# A nanobody against bacterial TsaE

A phenylalanine on a short helix, flanked by acidic residues, marked the site addressed here on TsaE, a bacterial tRNA threonylcarbamoyladenosine biosynthesis protein. Neighbouring strands and loops supplied further aromatic and aliphatic side chains.

Target sequence: MEGEYIVDLEGLKKLAKDLARELKGNEVIFLIGDLGAGKTTFTRFLVEALKPKGEVNVTSPTFAVMNVYPTEKGEVYHADLYRVKNFDFTDFEGSGILIIEWADYLKDLKPDIVVEFEHLDENRRRVRIRRTH

Starting nanobody (VHH, 119 residues): QVKLQESGGGLVQPGGSLRLSCASSVPLSSFNIMGWYRQAPGKQRELVAGINSKGGTLYADSVKGRFTISRDDAKNTVFLQMNSLTTEDTAVYYCNANVFRGGQNVDYWGQGTQVTVSS

Computed backbone of the complex, before any changes:
Amino acid sequence: MEGEYIVDLEGLKKLAKDLARELKGNEVIFLIGDLGAGKTTFTRFLVEALKPKGEVNVTSPTFAVMNVYPTEKGEVYHADLYRVKNFDFTDFEGSGILIIEWADYLKDLKPDIVVEFEHLDENRRRVRIRRTH
Amino acid sequence: QVKLQESGGGLVQPGGSLRLSCASSVPLSSFNIMGWYRQAPGKQRELVAGINSKGGTLYADSVKGRFTISRDDAKNTVFLQMNSLTTEDTAVYYCNANVFRGGQNVDYWGQGTQVTVSS
């Protein structure tokens, strides 16, 4: 499902559901975009589509850099590097699905999937999805 | 009740080594990820190293190659081996354990152990 999409909130949810169906359980996913562009909202929809164990409340990690969400496809590790830069995830790769917001500063981790968000207006976002094979 | 207790901090010269321990009152399998954070005076608490139940590890770039996180499930203990210490490593080091329960991530914190690197 590589491509460019212009979506509202419901479209973003559908996009996340479609991506979740393609995930194997070990992907590294970079979410790129400005503050408020939809990265955390997309992460919430994606985790919900992966069938979490119980109800989930997905928020940006606070003073702990990383949150963990158990799902039927394994663990989802959600990291937000807005306040913390220069991490090495190399030996963490393959432990589950790794979703990284603000990954601009990472040097040695190669994503499997990049999702880029651009704010268009109050209700719409441009979302670009690519695989990096 | 979950309790985390750090030990092994102290005063060390630059280039020296310390090993921190974090003893858990419950099995480490109770947690999804554990880690070490540090807070220097006037700075925000930052993640140093993490380890999950499968043995996957992560490190801040500033400590990669010098610090090693490990776990001993039989002893309910997580370790941080710190080598080649510099004055920039001076901080209070906190053990953290994170578990997903009741629809939310829950963090448990130890009280911290002081590490001081002085020339």

All structures and binding effects described here were computed, not measured. Numbering runs sequentially along each chain and follows no antibody scheme. The starting design served as the first lead.

## 1. F100D

F100D appeared to impair predicted binding. In CDR3, Phe100 had rested against the target's Val56, Tyr69 and Pro70; with aspartate, the binder could not be placed reliably. A small, charged side chain presumably suited this nonpolar patch poorly, and Phe100 stayed.

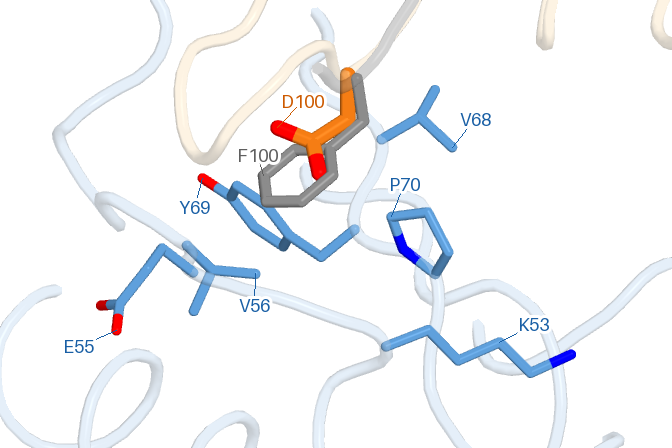
F100D near target Val56, Tyr69 and Pro70, with the old side chain gray, the new one orange and target residues blue. Only one of the repeated predictions is pictured each time, with dashes for its possible hydrogen bonds; a bond that most other predictions lack is treated as absent in the text.

## 2. N52T

N52T was roughly binding-neutral in the prediction. Asn52 in CDR2 had hydrogen-bonded to target Tyr77 and Ser95. Threonine kept the packing against target Tyr77 and Phe92 but lost those bonds, and the binder's Ile33 and Lys54 also lost contacts. Why these losses cost so little was unclear. The mutation was not kept.

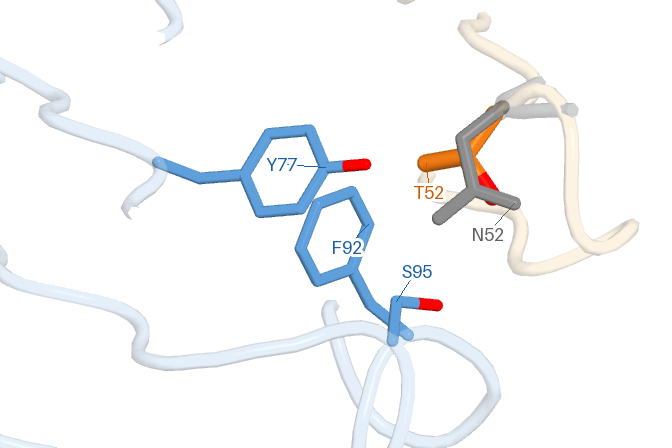
N52T beside target Tyr77, Phe92 and Ser95.

## 3. L58Y and Q104E

With L58Y and Q104E, the modelled binder held the target more firmly. Like leucine, Tyr58 in CDR2 lay against target Met66, Phe87, Phe89 and Phe92. Position 104 in CDR3 went from no lasting contact to grazing target Asn57. Elsewhere, binder Ile33 exchanged target Phe92 for Met66 and Tyr77, and binder Phe100 reached target Val68.

An aromatic ring plausibly suited the phenylalanine-rich cluster, but neither mutation was tested alone. This candidate became the current lead.

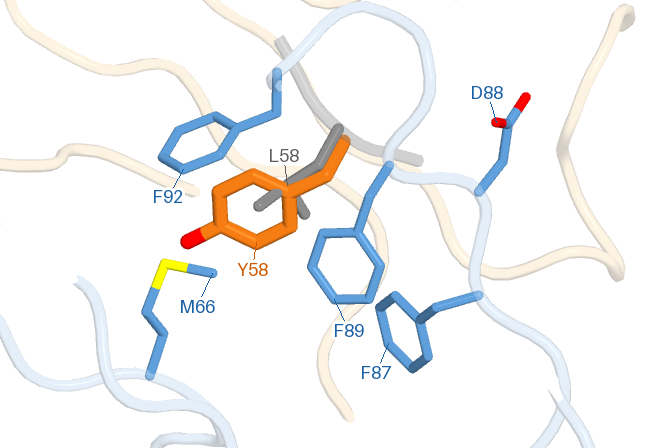
L58Y among target Met66, Phe87, Phe89 and Phe92.

## 4. S53R

S53R probably made no difference to predicted binding. Ser53 in CDR2 had lacked a stable partner, whereas arginine formed a salt bridge with target Glu75. Binder Gln44 gained a hydrogen bond to target Arg83, while binder Phe100 lost target Val68. The cost of desolvating the charges may have cancelled the bridge's benefit, and the current lead stood.

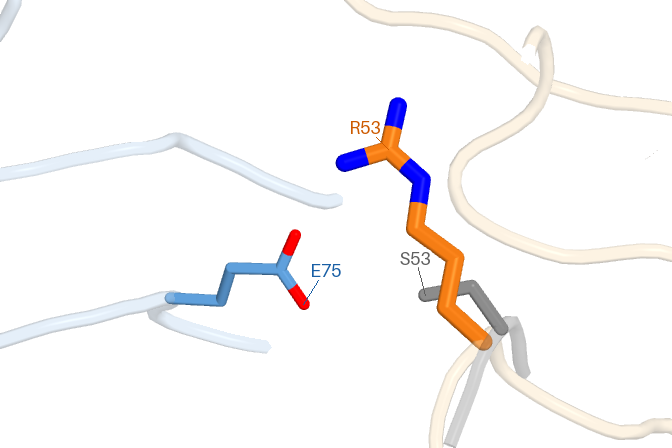
S53R with target Glu75.

## 5. N98L

In silico, N98L was expected to lower affinity sharply. Asn98 in CDR3 had only brushed target Val68, yet leucine left no credible complex. So slight a contact did not explain the loss, though asparagine may have supported the loop's shape. Asn98 was retained.

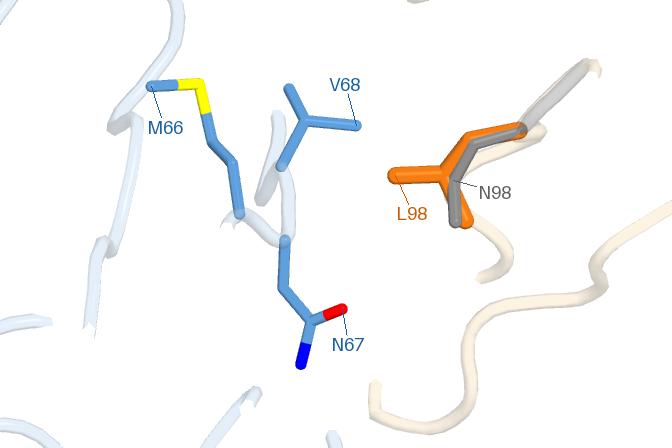
N98L laid onto the earlier design's pose, near target Met66, Asn67 and Val68.

## 6. K54E

K54E appeared to impair modelled binding severely. Lys54 in CDR2 had made only glancing contact with target Ser95, but the glutamate variant found no dependable placement. Reversing the charge may have brought repulsion from acidic target residues such as Glu75. The mutation was dropped.

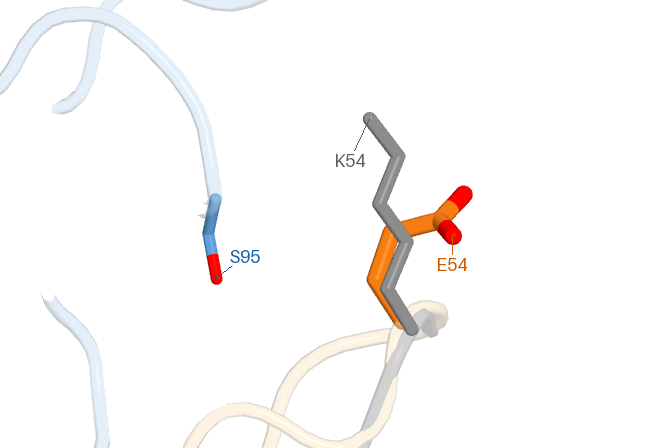
K54E superimposed on the earlier design's pose, beside target Ser95.

## 7. N52Y

N52Y was a large predicted loss for binding. Asn52 had hydrogen-bonded to target Tyr77 and Ser95 while touching Phe92; with tyrosine, the binding mode became uncertain. Since threonine had been tolerated, excess bulk seemed a likelier cause than lost hydrogen bonds. The current lead was unchanged.

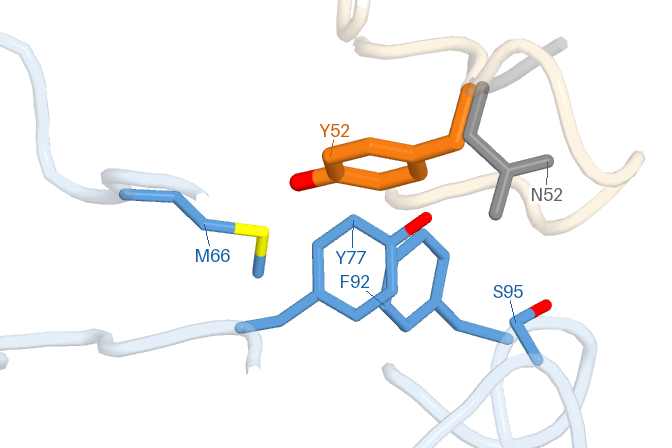
N52Y laid onto the earlier design's pose, with target Met66, Tyr77, Phe92 and Ser95.

## 8. N105K and D107S

With N105K and D107S, the binder was predicted to hold the target far less firmly. In CDR3, Asn105 had leaned on target Asn67 and hydrogen-bonded to the Val68 backbone, while Asp107 had skimmed target Ala64. No reliable complex emerged, and both mutations were discarded. Lysine may have been too long to preserve the backbone bond, although the two effects could not be separated.

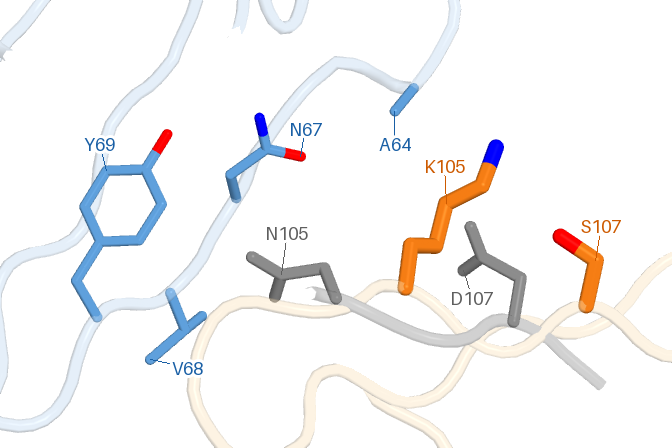
N105K and D107S near target Ala64, Asn67, Val68 and Tyr69.

## 9. Y58K

Y58K probably impaired binding heavily, according to the prediction. Tyr58 had nestled among target Met66, Phe87, Phe89 and Phe92, whereas the lysine variant could not be positioned with confidence. Burying a charge in that hydrophobic cluster was likely costly, and Tyr58 remained.

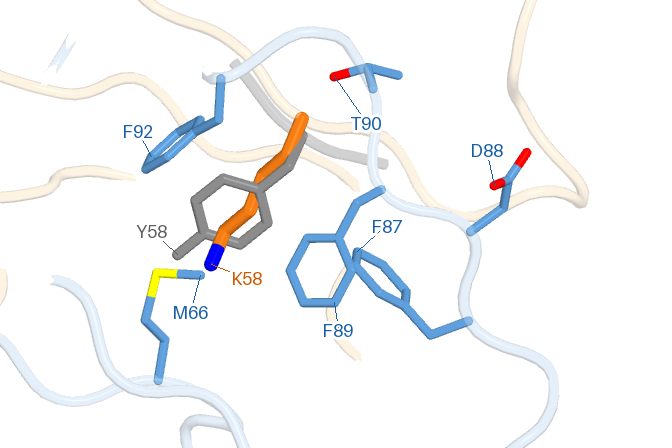
Y58K among target Met66, Phe87, Phe89 and Phe92.

## 10. N52W and N105V

In silico, N52W with N105V lowered affinity greatly. Asn52 had bonded to target Tyr77 and Ser95, and Asn105 to the backbone of target Val68; the double mutant had no trustworthy orientation. Tryptophan may have crowded position 52, and valine's side chain cannot form hydrogen bonds. Either could have been responsible, and neither was kept.

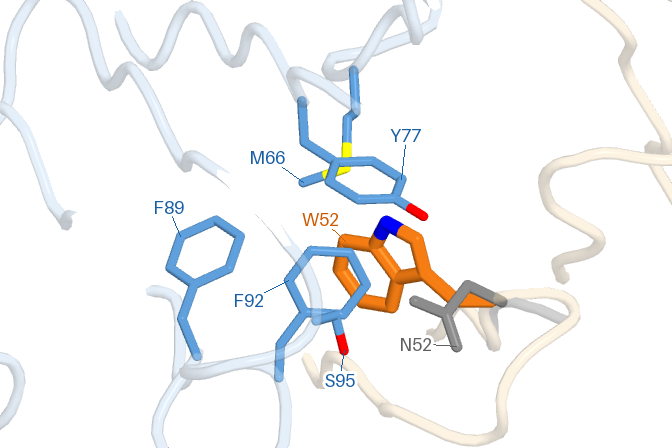
N52W overlaid on the earlier design's pose, near target Tyr77, Phe89, Phe92 and Ser95.

## 11. G56L and G103A

G56L with G103A appeared to weaken predicted binding drastically. Gly56 in CDR2 had lightly touched target Asp91, Phe92 and Ser95, and Gly103 in CDR3 had shared a backbone hydrogen bond with target Asn57. The candidate gave no convincing complex and was set aside. Glycine permits backbone shapes that other residues resist, so either loop might have been strained.

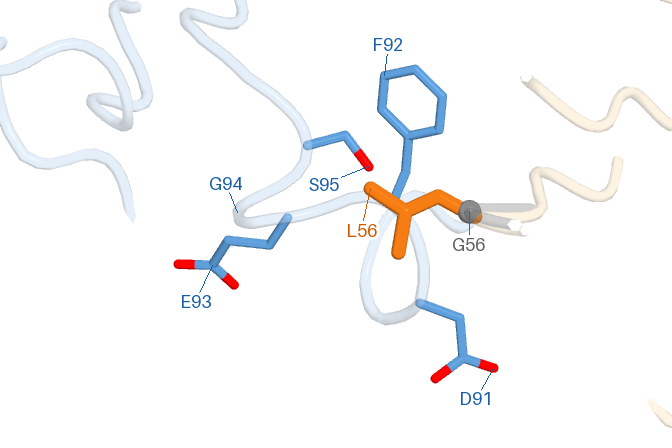
G56L laid onto the earlier design's pose, alongside target Asp91 through Ser95.

## 12. D107N

D107N was a computed gain for binding. This CDR3 residue merely traded a faint contact with target Ala64 for one with Val65. In the framework, Lys64 gained a salt bridge to target Asp91, while Asp61 came close to the like-charged target Asp88. Shedding a negative charge may have helped against an acidic site, though the local contacts explained little. The candidate became the current lead.

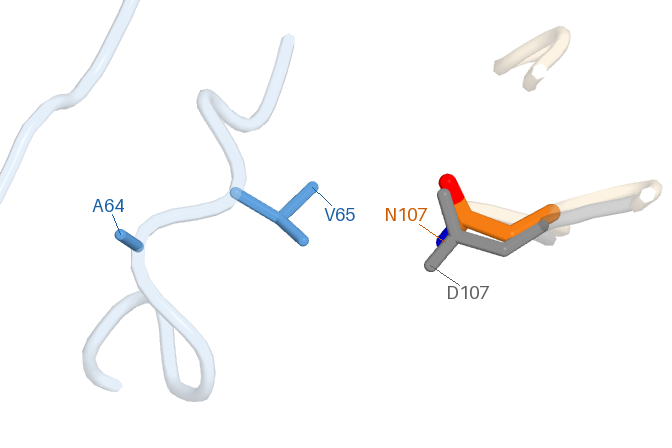
D107N beside target Ala64 and Val65.

## 13. G56Y

With G56Y, the modelled binder held the target more firmly. Where glycine had scarcely reached the surface, tyrosine lay across target Phe92, Gly94 and Ser95. The added packing apparently outweighed the loss of hydrogen bonds from binder Asn32, Asn52 and Thr57 to target Glu75, Ser95 and Asp91, respectively.

Position 56 therefore did not require glycine, suggesting that candidate 11 had suffered from G103A or from leucine specifically. Tyr56 joined the current lead.

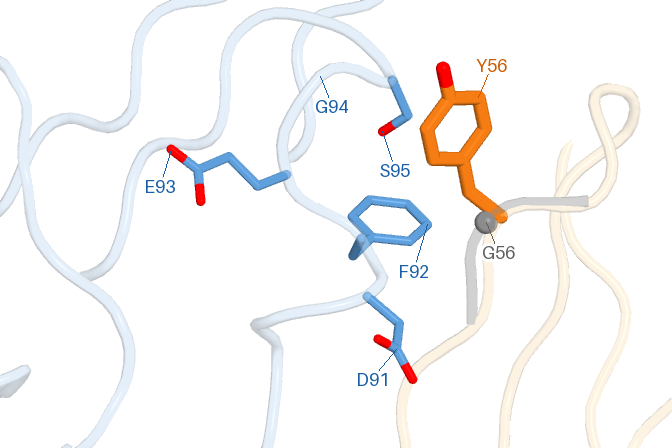
G56Y alongside target Phe92, Gly94 and Ser95.

## 14. S53R

On the updated lead, S53R probably left predicted binding unchanged. Arginine again replaced an unengaged serine and paired with target Glu75, this time with no other contacts shifting. The repeat suggested that this salt bridge offered little net benefit, and Ser53 stayed.

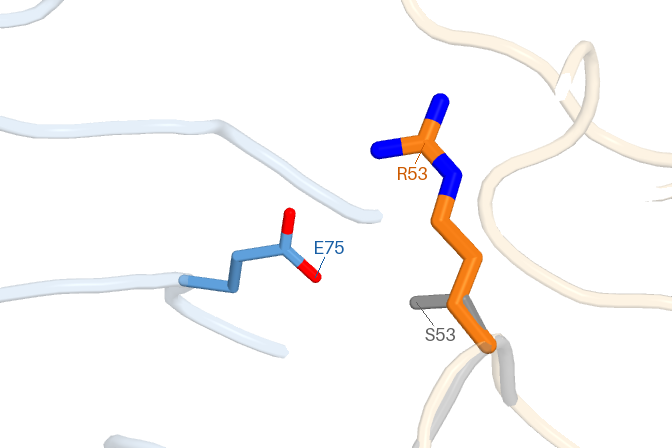
S53R next to target Glu75.

## 15. Y58A

In silico, Y58A was expected to reduce affinity steeply. In the current lead, Tyr58 contacted target Met66, Phe89 and Phe92. Alanine touched target Phe87, Phe89 and Phe92 but did not reach Met66. A methyl group presumably filled too little of the cluster, and the mutation was rejected.

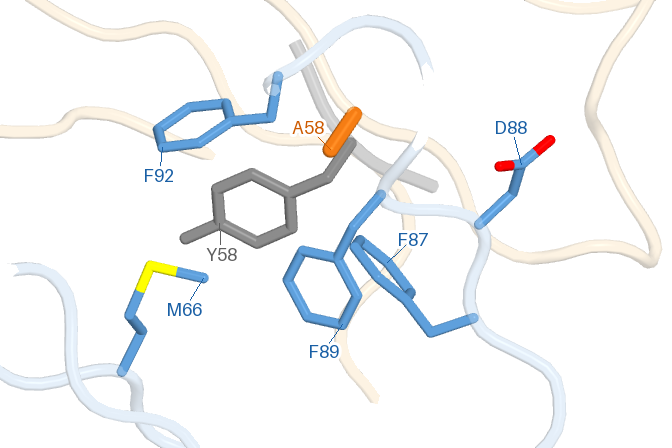
Y58A among target Met66, Phe87, Phe89 and Phe92.

## 16. T57I and F100L

T57I with F100L appeared to impair computed binding greatly. Ile57 in CDR2 preserved threonine's backbone hydrogen bond to target Phe92, and binder Asn52 gained packing against target Tyr77. Leu100, however, kept only target Pro70, losing Val56 and Tyr69. Poorer coverage of that patch was a plausible cause, although T57I could have contributed. Neither was carried forward.

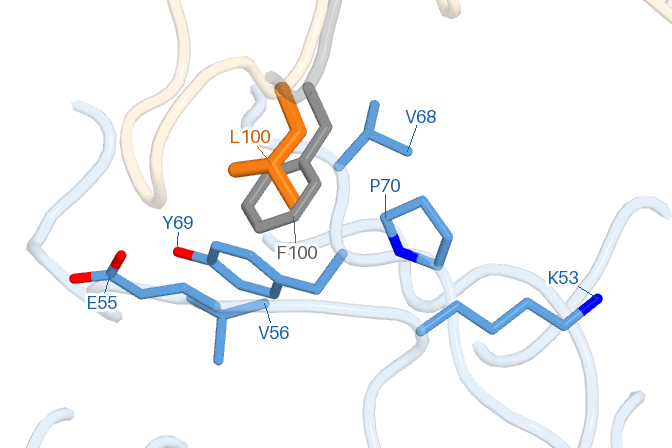
F100L near target Val56, Tyr69 and Pro70.

## 17. T57I and F100S

T57I with F100S was a large predicted loss for binding. Thr57 had bonded to the backbone of target Phe92, and Phe100 had covered target Val56, Tyr69 and Pro70, but this candidate had no well-defined placement. Serine was probably too small and polar for the patch, though the share owed to T57I remained unknown. The current lead stood.

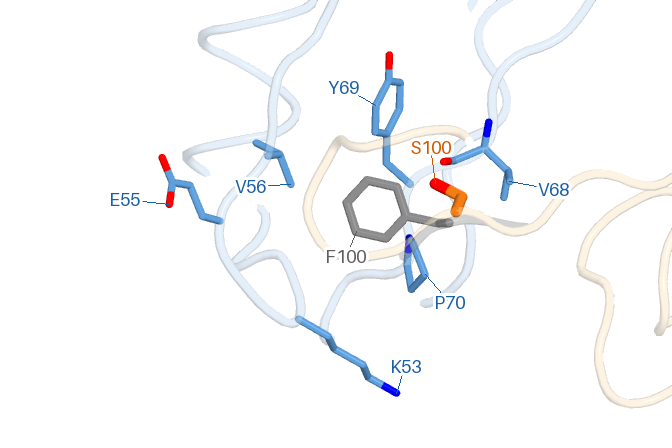
F100S laid onto the earlier design's pose, near target Val56, Tyr69 and Pro70.

## 18. F100A

With F100A, the binder was predicted to hold the target less firmly. Alanine lost the ring's contacts with target Val56, Tyr69 and Pro70 and found no lasting replacement. This single mutation supported the inference that the ring's bulk mattered, and Phe100 was kept.

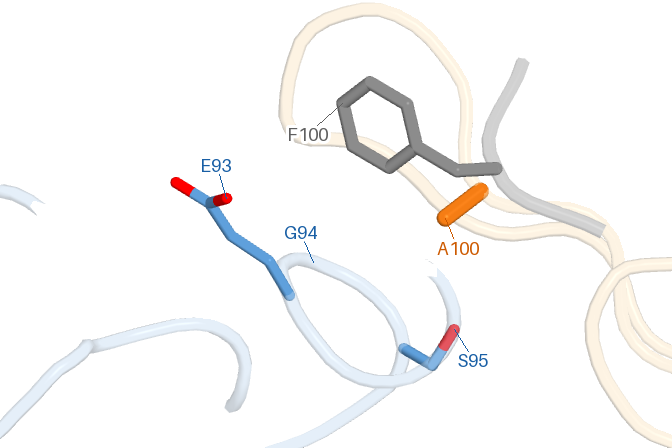
F100A with the old binder laid onto the new pose, showing target Glu93, Gly94 and Ser95.

## The final design

Candidate 13 was the best overall, carrying G56Y, L58Y, Q104E and D107N. Its predicted binding was far better than the starting design's, with moderate confidence in the modelled interface.

Final sequence: QVKLQESGGGLVQPGGSLRLSCASSVPLSSFNIMGWYRQAPGKQRELVAGINSKGYTYYADSVKGRFTISRDDAKNTVFLQMNSLTTEDTAVYYCNANVFRGGENVNYWGQGTQVTVSS

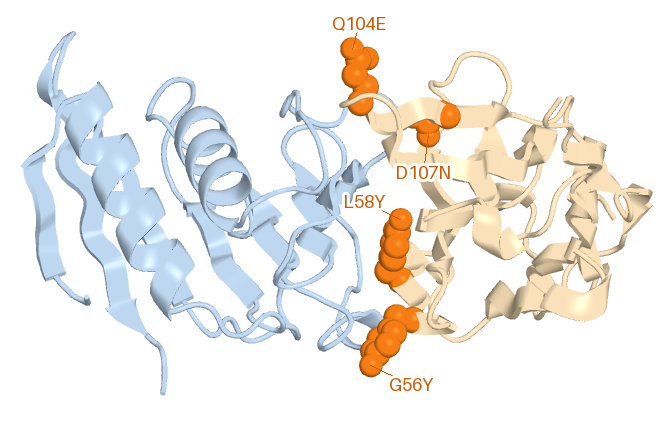
The final complex, with the target pale blue, the binder pale orange and side chains that differ from the start as orange spheres.

## What this target wants from a binder

The predictions favored aromatic side chains on two nonpolar patches. In CDR2, Tyr58 met target Met66, Phe89 and Phe92, while Tyr56 covered target Phe92, Gly94 and Ser95. In CDR3, Phe100 covered target Val56, Tyr69 and Pro70. Every candidate with a small or charged residue at 58 or 100 fared worse.

Around these anchors, the models favored a compact residue at binder position 52, asparagine over leucine at 98, lysine over glutamate at 54, and asparagine over aspartate at 107. Binder Thr57, Gly103 and Asn105 hydrogen-bonded to the target backbone and seemed worth preserving, although they were changed only in pairs. Framework residues Leu47, Ala60 and Asp61 against target Phe87, and Lys64 against target Asp88 and Asp91, extended the interface but were never varied.

The predictions argued against bulky rings at binder position 52, an acid at 54 and trimming the aromatic anchors, and they gave no reward for a salt bridge to target Glu75.